A helical minibinder against an Ancylostoma SCP domain-containing protein

The binder covers a largely nonpolar surface on an SCP domain-containing protein from Ancylostoma. Prolines, leucines, valines and tyrosines from the target's helices and loops form the middle, with a polar loop on one side and basic strand residues at the edge. The binder has 81 residues and meets this surface with two helices. Every structure and effect described here is computed, and none comes from a binding measurement.

Target sequence: MMSSVGLLFLLFNIIEMVSASRHSCNPSSGTFPDPDRVLNPLAREISQKMPGYPLYACALEPPAYLKFVLLSEDQWNRVYPNVKYTKELKYSTDSLDDPEGLAKKAVEKWSREMGGTETRRFGCNINEEAKGTYQIACLFK

Starting binder: SDEAKKDYEEAQEIYSGAKKALELLIEKYDMNKAGDFDLSEEDLELSVKLTEKKIKTMKKMVKSAKKNMAEEEEKYKAKQQ

The predicted pose of the binder on its target:
């Protein structure tokens, strides 16, 4: 039924989808329960909607978490003098009940800042700053 | 390739920075415990609890950054052929 060319095209598309989406990262959200439930839909939405279709980078999750720590800009620059990013985008919410809807709202809010095709990689993190209040930060480079 | 080398070097810098950030957070935590006589006991306990949560999370973040660096090193080595 399916030709060898058709099967290869299907497999190639599956491999590209996997490369463009967030997959198992080394645990980087600490004590936050089940970060994949929120971060995976968000990463998918960013990858699909941002020009240039940037790839997710698990390596950016630690520095994204540092945006929740009370580091001064000087302290940040001493910690990461050579880690450059073009954008930092943040989103706050009081509900994680609908992760897909949350991802769409965040990307819609960010839409005017997501232009340009120079971004190649991005990574995000999530934190519960106070009971029932959640913060998401994404770094783009 | 050049891209794999860049990824490894970035992972090294991220790991180094995660360790420095943990040191700064621990220093802040120790100073808060030792030195704030003007806060109410409730405010001090909350401040200490929030810092402890962030320290615990940062320790796991440092472990994650180290694992990421090791994985990028292996990718780089595999592509030096």

At the start, binder helix 1 rests I14 on target A59, P62, P63 and Y80, and A21 on target L66 and V79, while its E3, D7 and E10 pair with target R120, R121 and K141. Helix 2 lays M58 and M61 against target Y65 and reaches target N26 with polar side chains. All substitutions are in the binder, and each candidate is compared with the parent sequence, the best design up to that point.

If you make E10->Y, A21->F, K54->W and E71->T in this binder, predicted binding drops sharply. The candidate cannot be placed on the target with confidence, so its contacts are unknown. The substitutions remove a salt bridge to target K141, alter hydrogen-bonding residues facing target F68 and N26, and put a large ring where alanine meets target L66 and V79. Any of these could be responsible, and none is kept.

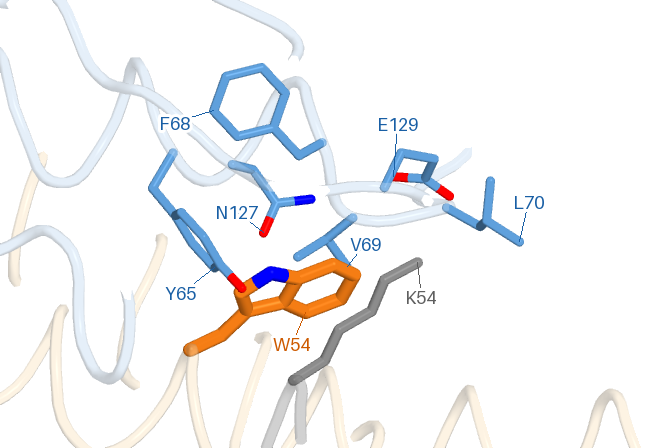
K54->W, laid onto the parent's pose near target Y65, F68, V69 and L70, with the old side chain gray, the new one orange and target residues blue. Only one of the repeated predictions is pictured each time, with dashes for its possible hydrogen bonds; the description keeps to bonds found in a majority of the models.

Predicted affinity after K6->A, E13->D, M58->I and K60->L is improved. Binder position 6 has no lasting contact either way, and the shorter D13 only grazes target N82 and V83, where glutamate packs. I58 keeps methionine's contacts with target Y65 and L66, L60 stays on target G30, and binder M61 gains target L66. Less flexible nonpolar side chains may suit this patch, though the four effects cannot be separated. This becomes the parent sequence.

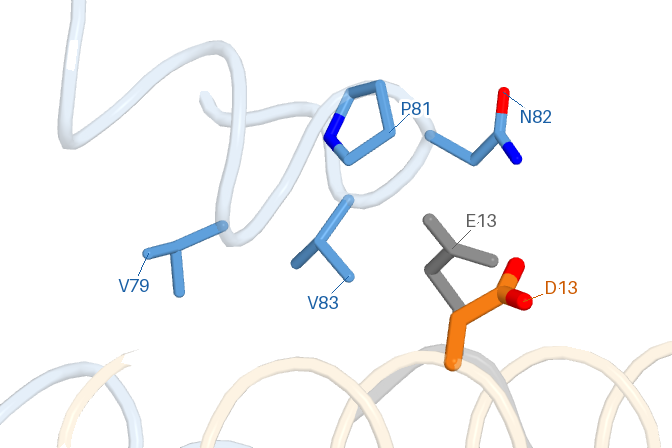
E13->D beside target V79, P81, N82 and V83.

For the D7->E, Q12->M and N32->Y candidate, the computed strength of binding shrinks. The longer E7 forms a salt bridge with target R121, which aspartate hardly reaches in the parent, while binder positions 12 and 32 stay off the interface. Elsewhere, binder K54 gains target V69 and binder L24 loses target Q75. These contacts do not clearly explain the decline, and the parent stands.

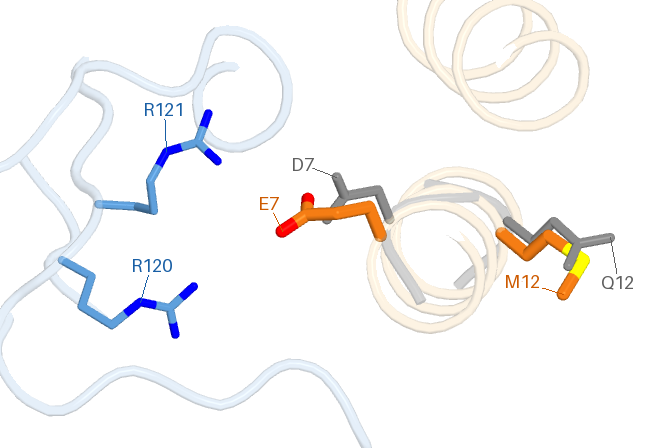
D7->E and Q12->M, with target R120 and R121.

A21->V is worth a look, because it impairs predicted binding on its own. Valine touches the same target residues as alanine, L66 and V79. Its branched side chain probably crowds a space that a methyl group already fills, and it is also less favorable in a helix. Alanine stays.

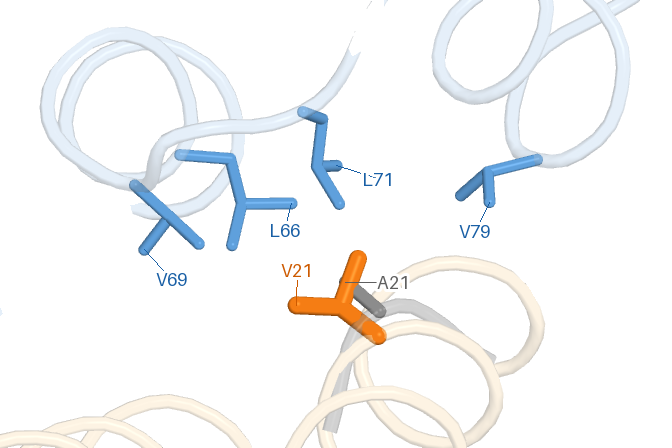
A21->V among target L66, V69, L71 and V79.

Make A21->G, T57->R and M61->K together, and modelled binding falls steeply. No reliable pose emerges. In the parent, binder T57 lies on target G30 and Y65, and binder M61 on target P62, Y65 and L66. Two long, charged side chains seem poorly suited to that nonpolar surface, although the glycine is a simultaneous change. The candidate is dropped.

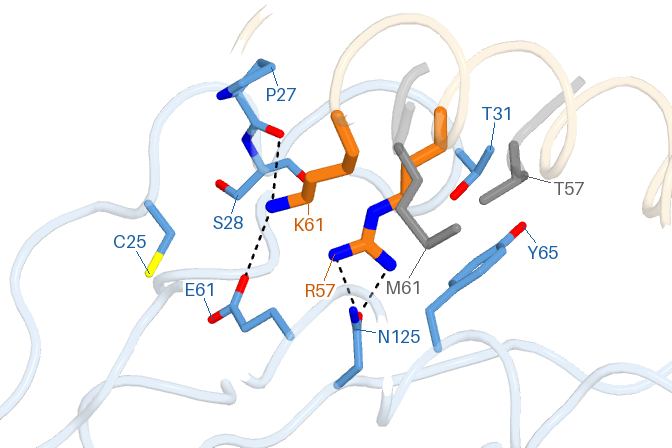
M61->K and T57->R near target P27, S28, T31 and Y65.

Expected affinity after I58->D is greatly reduced. Isoleucine packs against target Y65 and L66, whereas aspartate scarcely meets them, and binder I14 loses its hydrogen bond to the backbone of target Y80. The likely cost is both lost packing and a carboxylate drawn out of water without a partner. Isoleucine is retained.

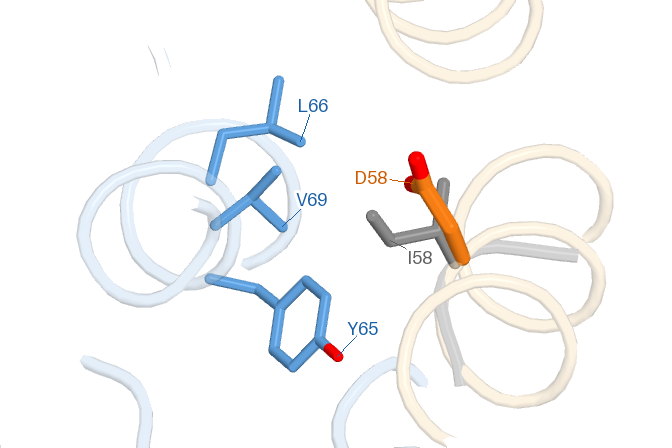
I58->D facing target Y65, L66 and V69.

For the K54->Y and M61->L candidate, predicted binding grows stronger. Y54 gives up lysine's salt bridge to target E129, but keeps the hydrogen bond to the backbone of target F68 and adds packing on target Y65 and V69. L61 holds methionine's contacts with target P62, Y65 and L66 and adds target S28. Fuller coverage around that target tyrosine plausibly explains the gain, and both substitutions enter the parent sequence.

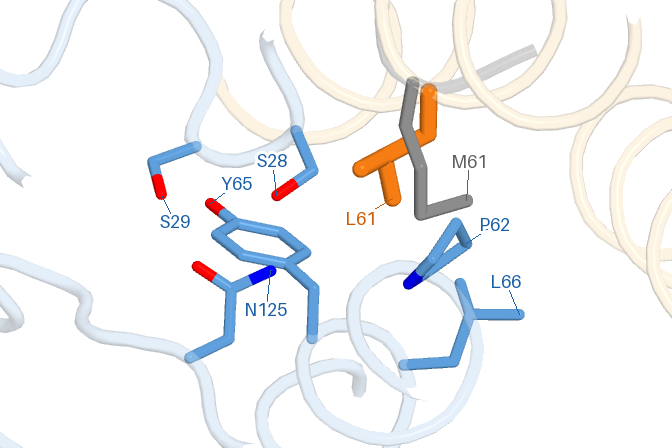
M61->L against target S28, P62, Y65 and L66.

The combination A18->T, K28->R and N68->T deserves a look, because it improves modelled binding. The hydroxyl of T18 allows a hydrogen bond to target Y80, which alanine only brushes. R28 lightly touches target L70, L71 and Q75, where lysine grazes just the first, and T68 gives up asparagine's hydrogen bond to target N26. The new bond may help, but the whole pose shifts, so credit is uncertain. All three carry forward.

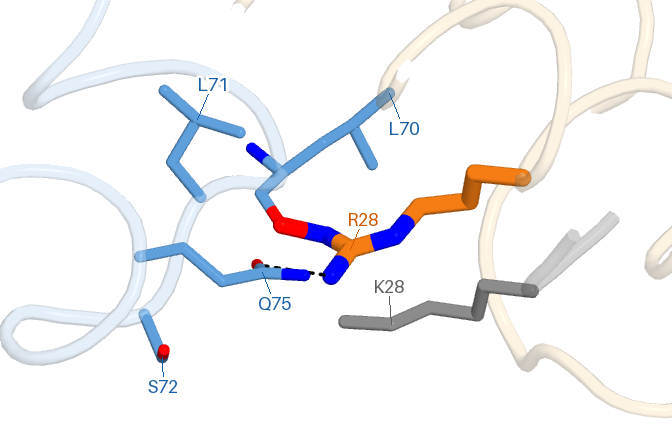
K28->R near target L70, L71, S72 and Q75.

If you make D13->I, I14->V and R28->Y, predicted binding goes down. I13 adds target V83 to aspartate's contact with target N82. The smaller V14 keeps target P63 and gains P62 but loses A59 and V83, and Y28 makes no lasting contact. Shortening the side chain at binder position 14 may leave its site underfilled, though the pose also moves. The parent is unchanged.

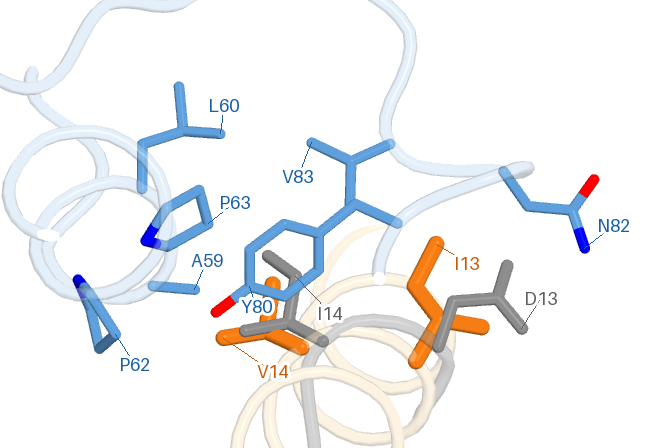
I14->V and D13->I near target A59, P62, P63, N82 and V83.

Computed affinity after R28->L is essentially unchanged. Leucine loses arginine's faint contacts with target L70, L71 and Q75, and the pose shifts. In this parent, binder position 28 appears to contribute little. Arginine remains.

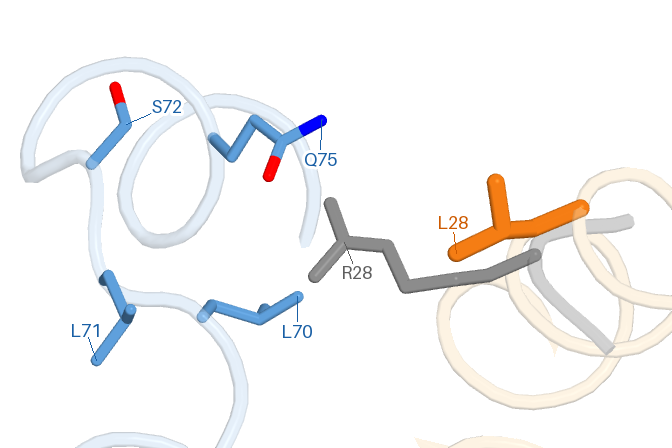
R28->L beside target L70, L71, S72 and Q75.

For the E3->L, E10->R, Y54->E and L61->V candidate, the predicted strength of binding persists. L3 loses the salt bridges to target R120 and R121, and R10 trades the one to target K141 for a like charge near R121. E54 only grazes target V69 and L70, abandoning tyrosine's packing and hydrogen bonds, while V61 sits on target P62 and Y65. The pose shifts, and binder I14 and T57 gain packing, which may compensate, but the contacts do not fully explain the tolerance. Nothing is adopted.

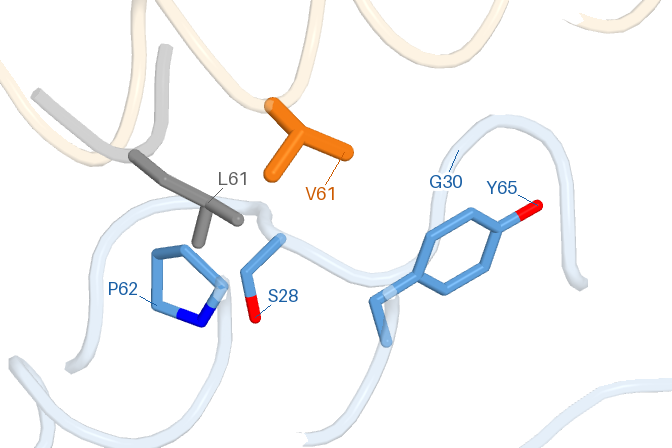
L61->V, with the old binder laid onto the new pose, near target S28, G30, P62 and Y65.

L44->R merits a look, because it improves predicted binding. Neither side chain has a lasting contact with the target, so the effect is presumably indirect, perhaps through replacing an exposed leucine with a charged, helix-friendly residue. The pose shifts, bringing binder I14 onto target P62, binder L25 onto target L71, and binder L50 from target Y65 to L70. This is the new parent sequence.

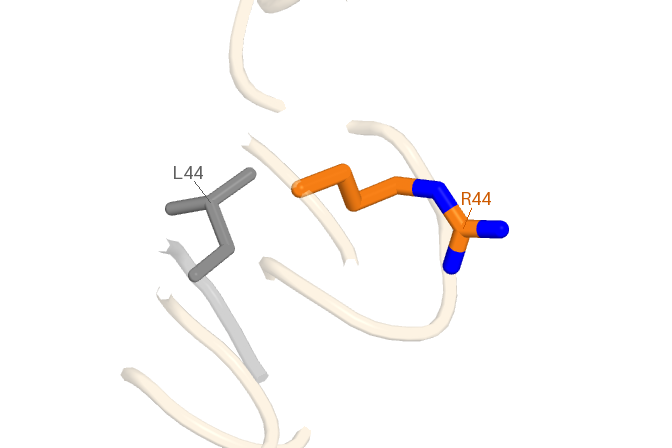
L44->R, with the old binder laid onto the new pose and no target residue close enough to draw.

Make A21->G alone, and modelled binding stays about where it is. Glycine loses most of alanine's contact with target L66 and V79, while nearby contacts rearrange. The site seems to accept a smaller residue, which points toward T57->R or M61->K as the cause of the earlier steep fall, although the parent has since changed. Alanine is kept.

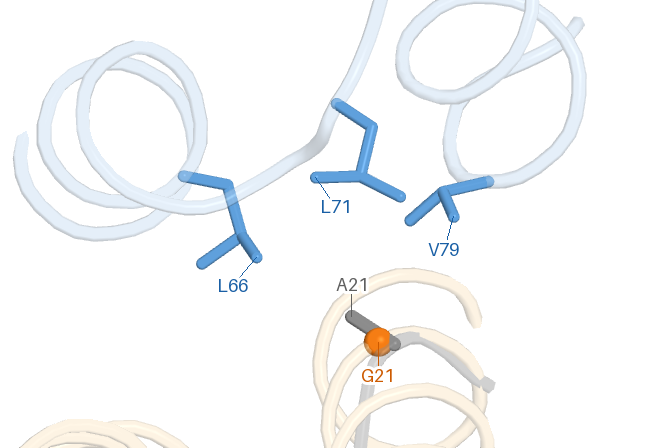
A21->G opposite target L66, L71 and V79.

Predicted affinity after A21->E is reduced. Glutamate touches target L70 as well as L66 and V79, but binder K20, L24 and L25 each lose a packing contact. As with valine, extra bulk probably fits poorly, and here it also brings a charge among nonpolar residues. The parent stands.

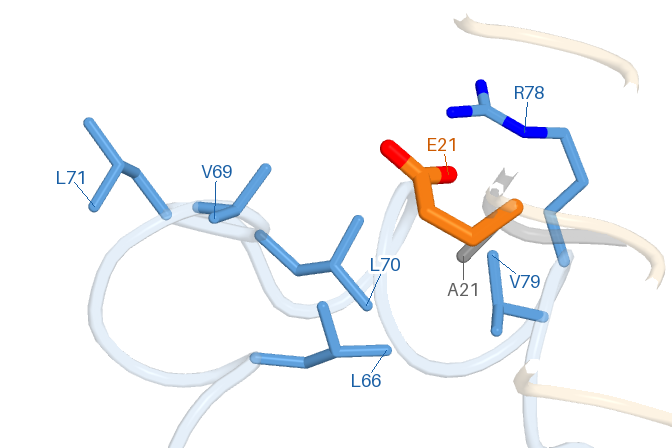
A21->E among target L66, V69, L70, R78 and V79.

For the T18->A, D38->E, Y54->N and L60->K candidate, expected binding weakens greatly. A18 loses the hydrogen bond to target Y80. N54 hydrogen-bonds to target Y65 and keeps V69, but gives up tyrosine's packing on Y65 and L70 and its bond to the F68 backbone. K60 still meets target G30, and binder position 38 stays off the interface. Since an earlier candidate tolerates glutamate at binder position 54, losing the ring may not be the whole explanation. All four are discarded.

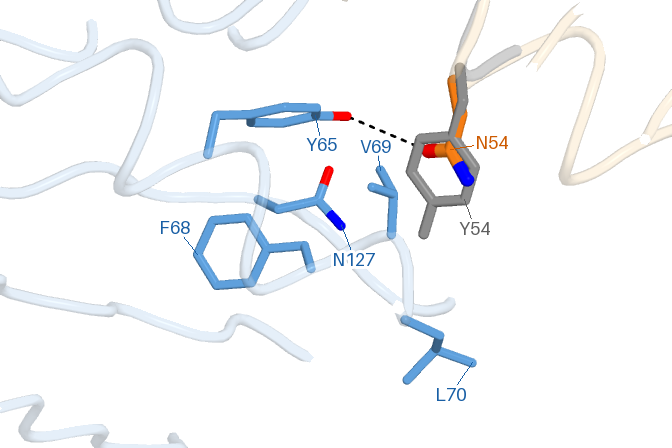
Y54->N near target Y65, F68, V69 and L70.

The set K20->E, R28->K and I58->M is worth a look, because it impairs computed binding. E20 keeps lysine's contact with target V79 and adds a salt bridge to target R78. However, K28 loses the hydrogen bonds that arginine makes in this parent to target Q75 and the L70 backbone, and M58 keeps target L66 but loses V69. Those losses may outweigh the new charge pair, and the parent is retained.

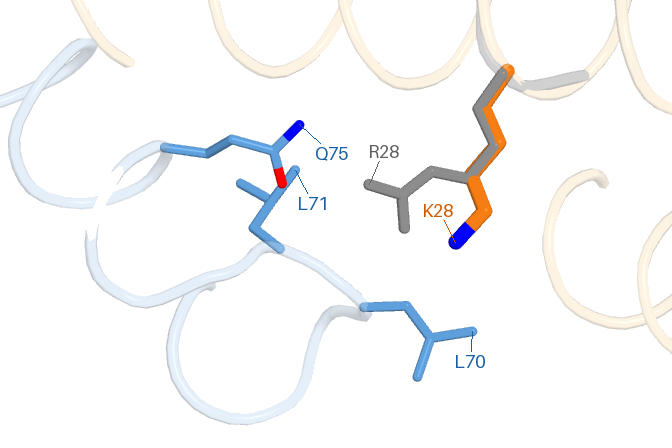
R28->K beside target L70, L71 and Q75.

If you make E3->W, predicted binding stays roughly level. Tryptophan packs on target R120 in place of glutamate's salt bridges to R120 and R121. Those peripheral bridges appear replaceable, perhaps because water weakens them. Glutamate stays.

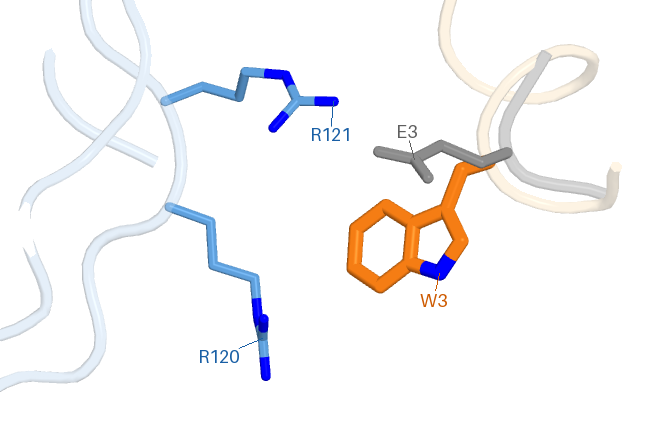
E3->W next to target R120 and R121.

Modelled affinity after E9->K is about the same. Glutamate has no lasting contact and lysine only brushes target N82, while binder L24 loses target L71. Charge seems to matter little at this position, and the substitution is not taken up.

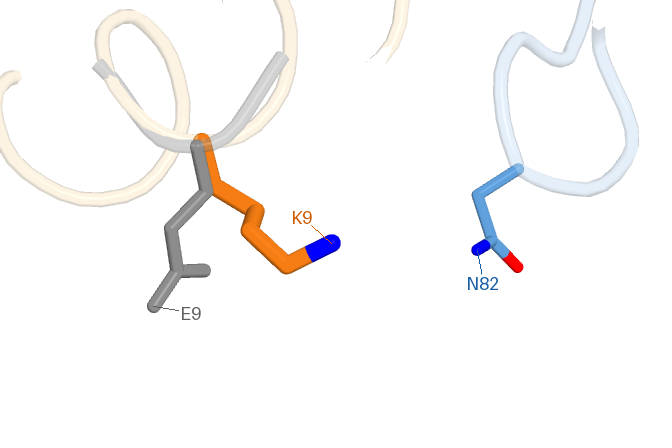
E9->K near target N82.

The best design is the L44->R candidate, which also carries K6->A, E13->D, A18->T, K28->R, K54->Y, M58->I, K60->L, M61->L and N68->T. Its interface is modelled with confidence, and it is predicted to bind far better than the starting binder.

Final binder: SDEAKADYEEAQDIYSGTKKALELLIERYDMNKAGDFDLSEEDRELSVKLTEKYIKTIKLLVKSAKKTMAEEEEKYKAKQQ

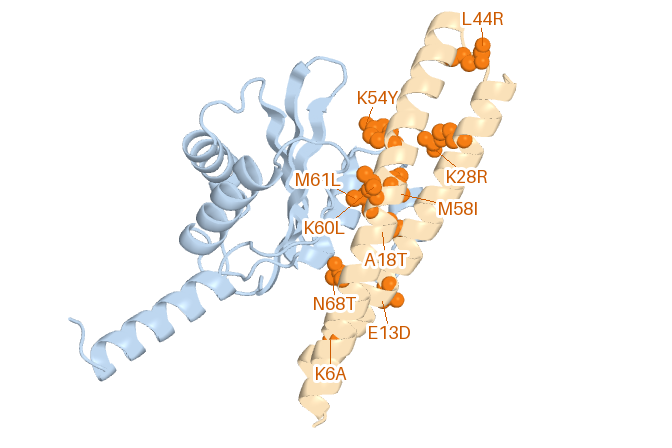
The whole final complex, with the target pale blue, the binder pale orange and side chains that differ from the start as orange spheres.

The predictions favor close nonpolar packing across target P62, Y65, L66, V69 and V79. The clearest evidence is at binder position 58, which favors a hydrophobic side chain such as isoleucine over aspartate, and position 21, which suits alanine or glycine better than valine or glutamate. Grouped substitutions give less certain support to isoleucine at binder position 14, tyrosine at 54, leucine at 60 and 61, and threonine at 18 for its hydrogen bond to target Y80. Away from the interface, arginine is preferred to leucine at binder position 44.

Binder positions 3 and 9 look permissive, and neither candidate that adds a salt bridge at 7 or 20 improves predicted binding. The changes to avoid are bulk at binder position 21, an acidic residue at 58 and, probably, long basic side chains at 57 and 61.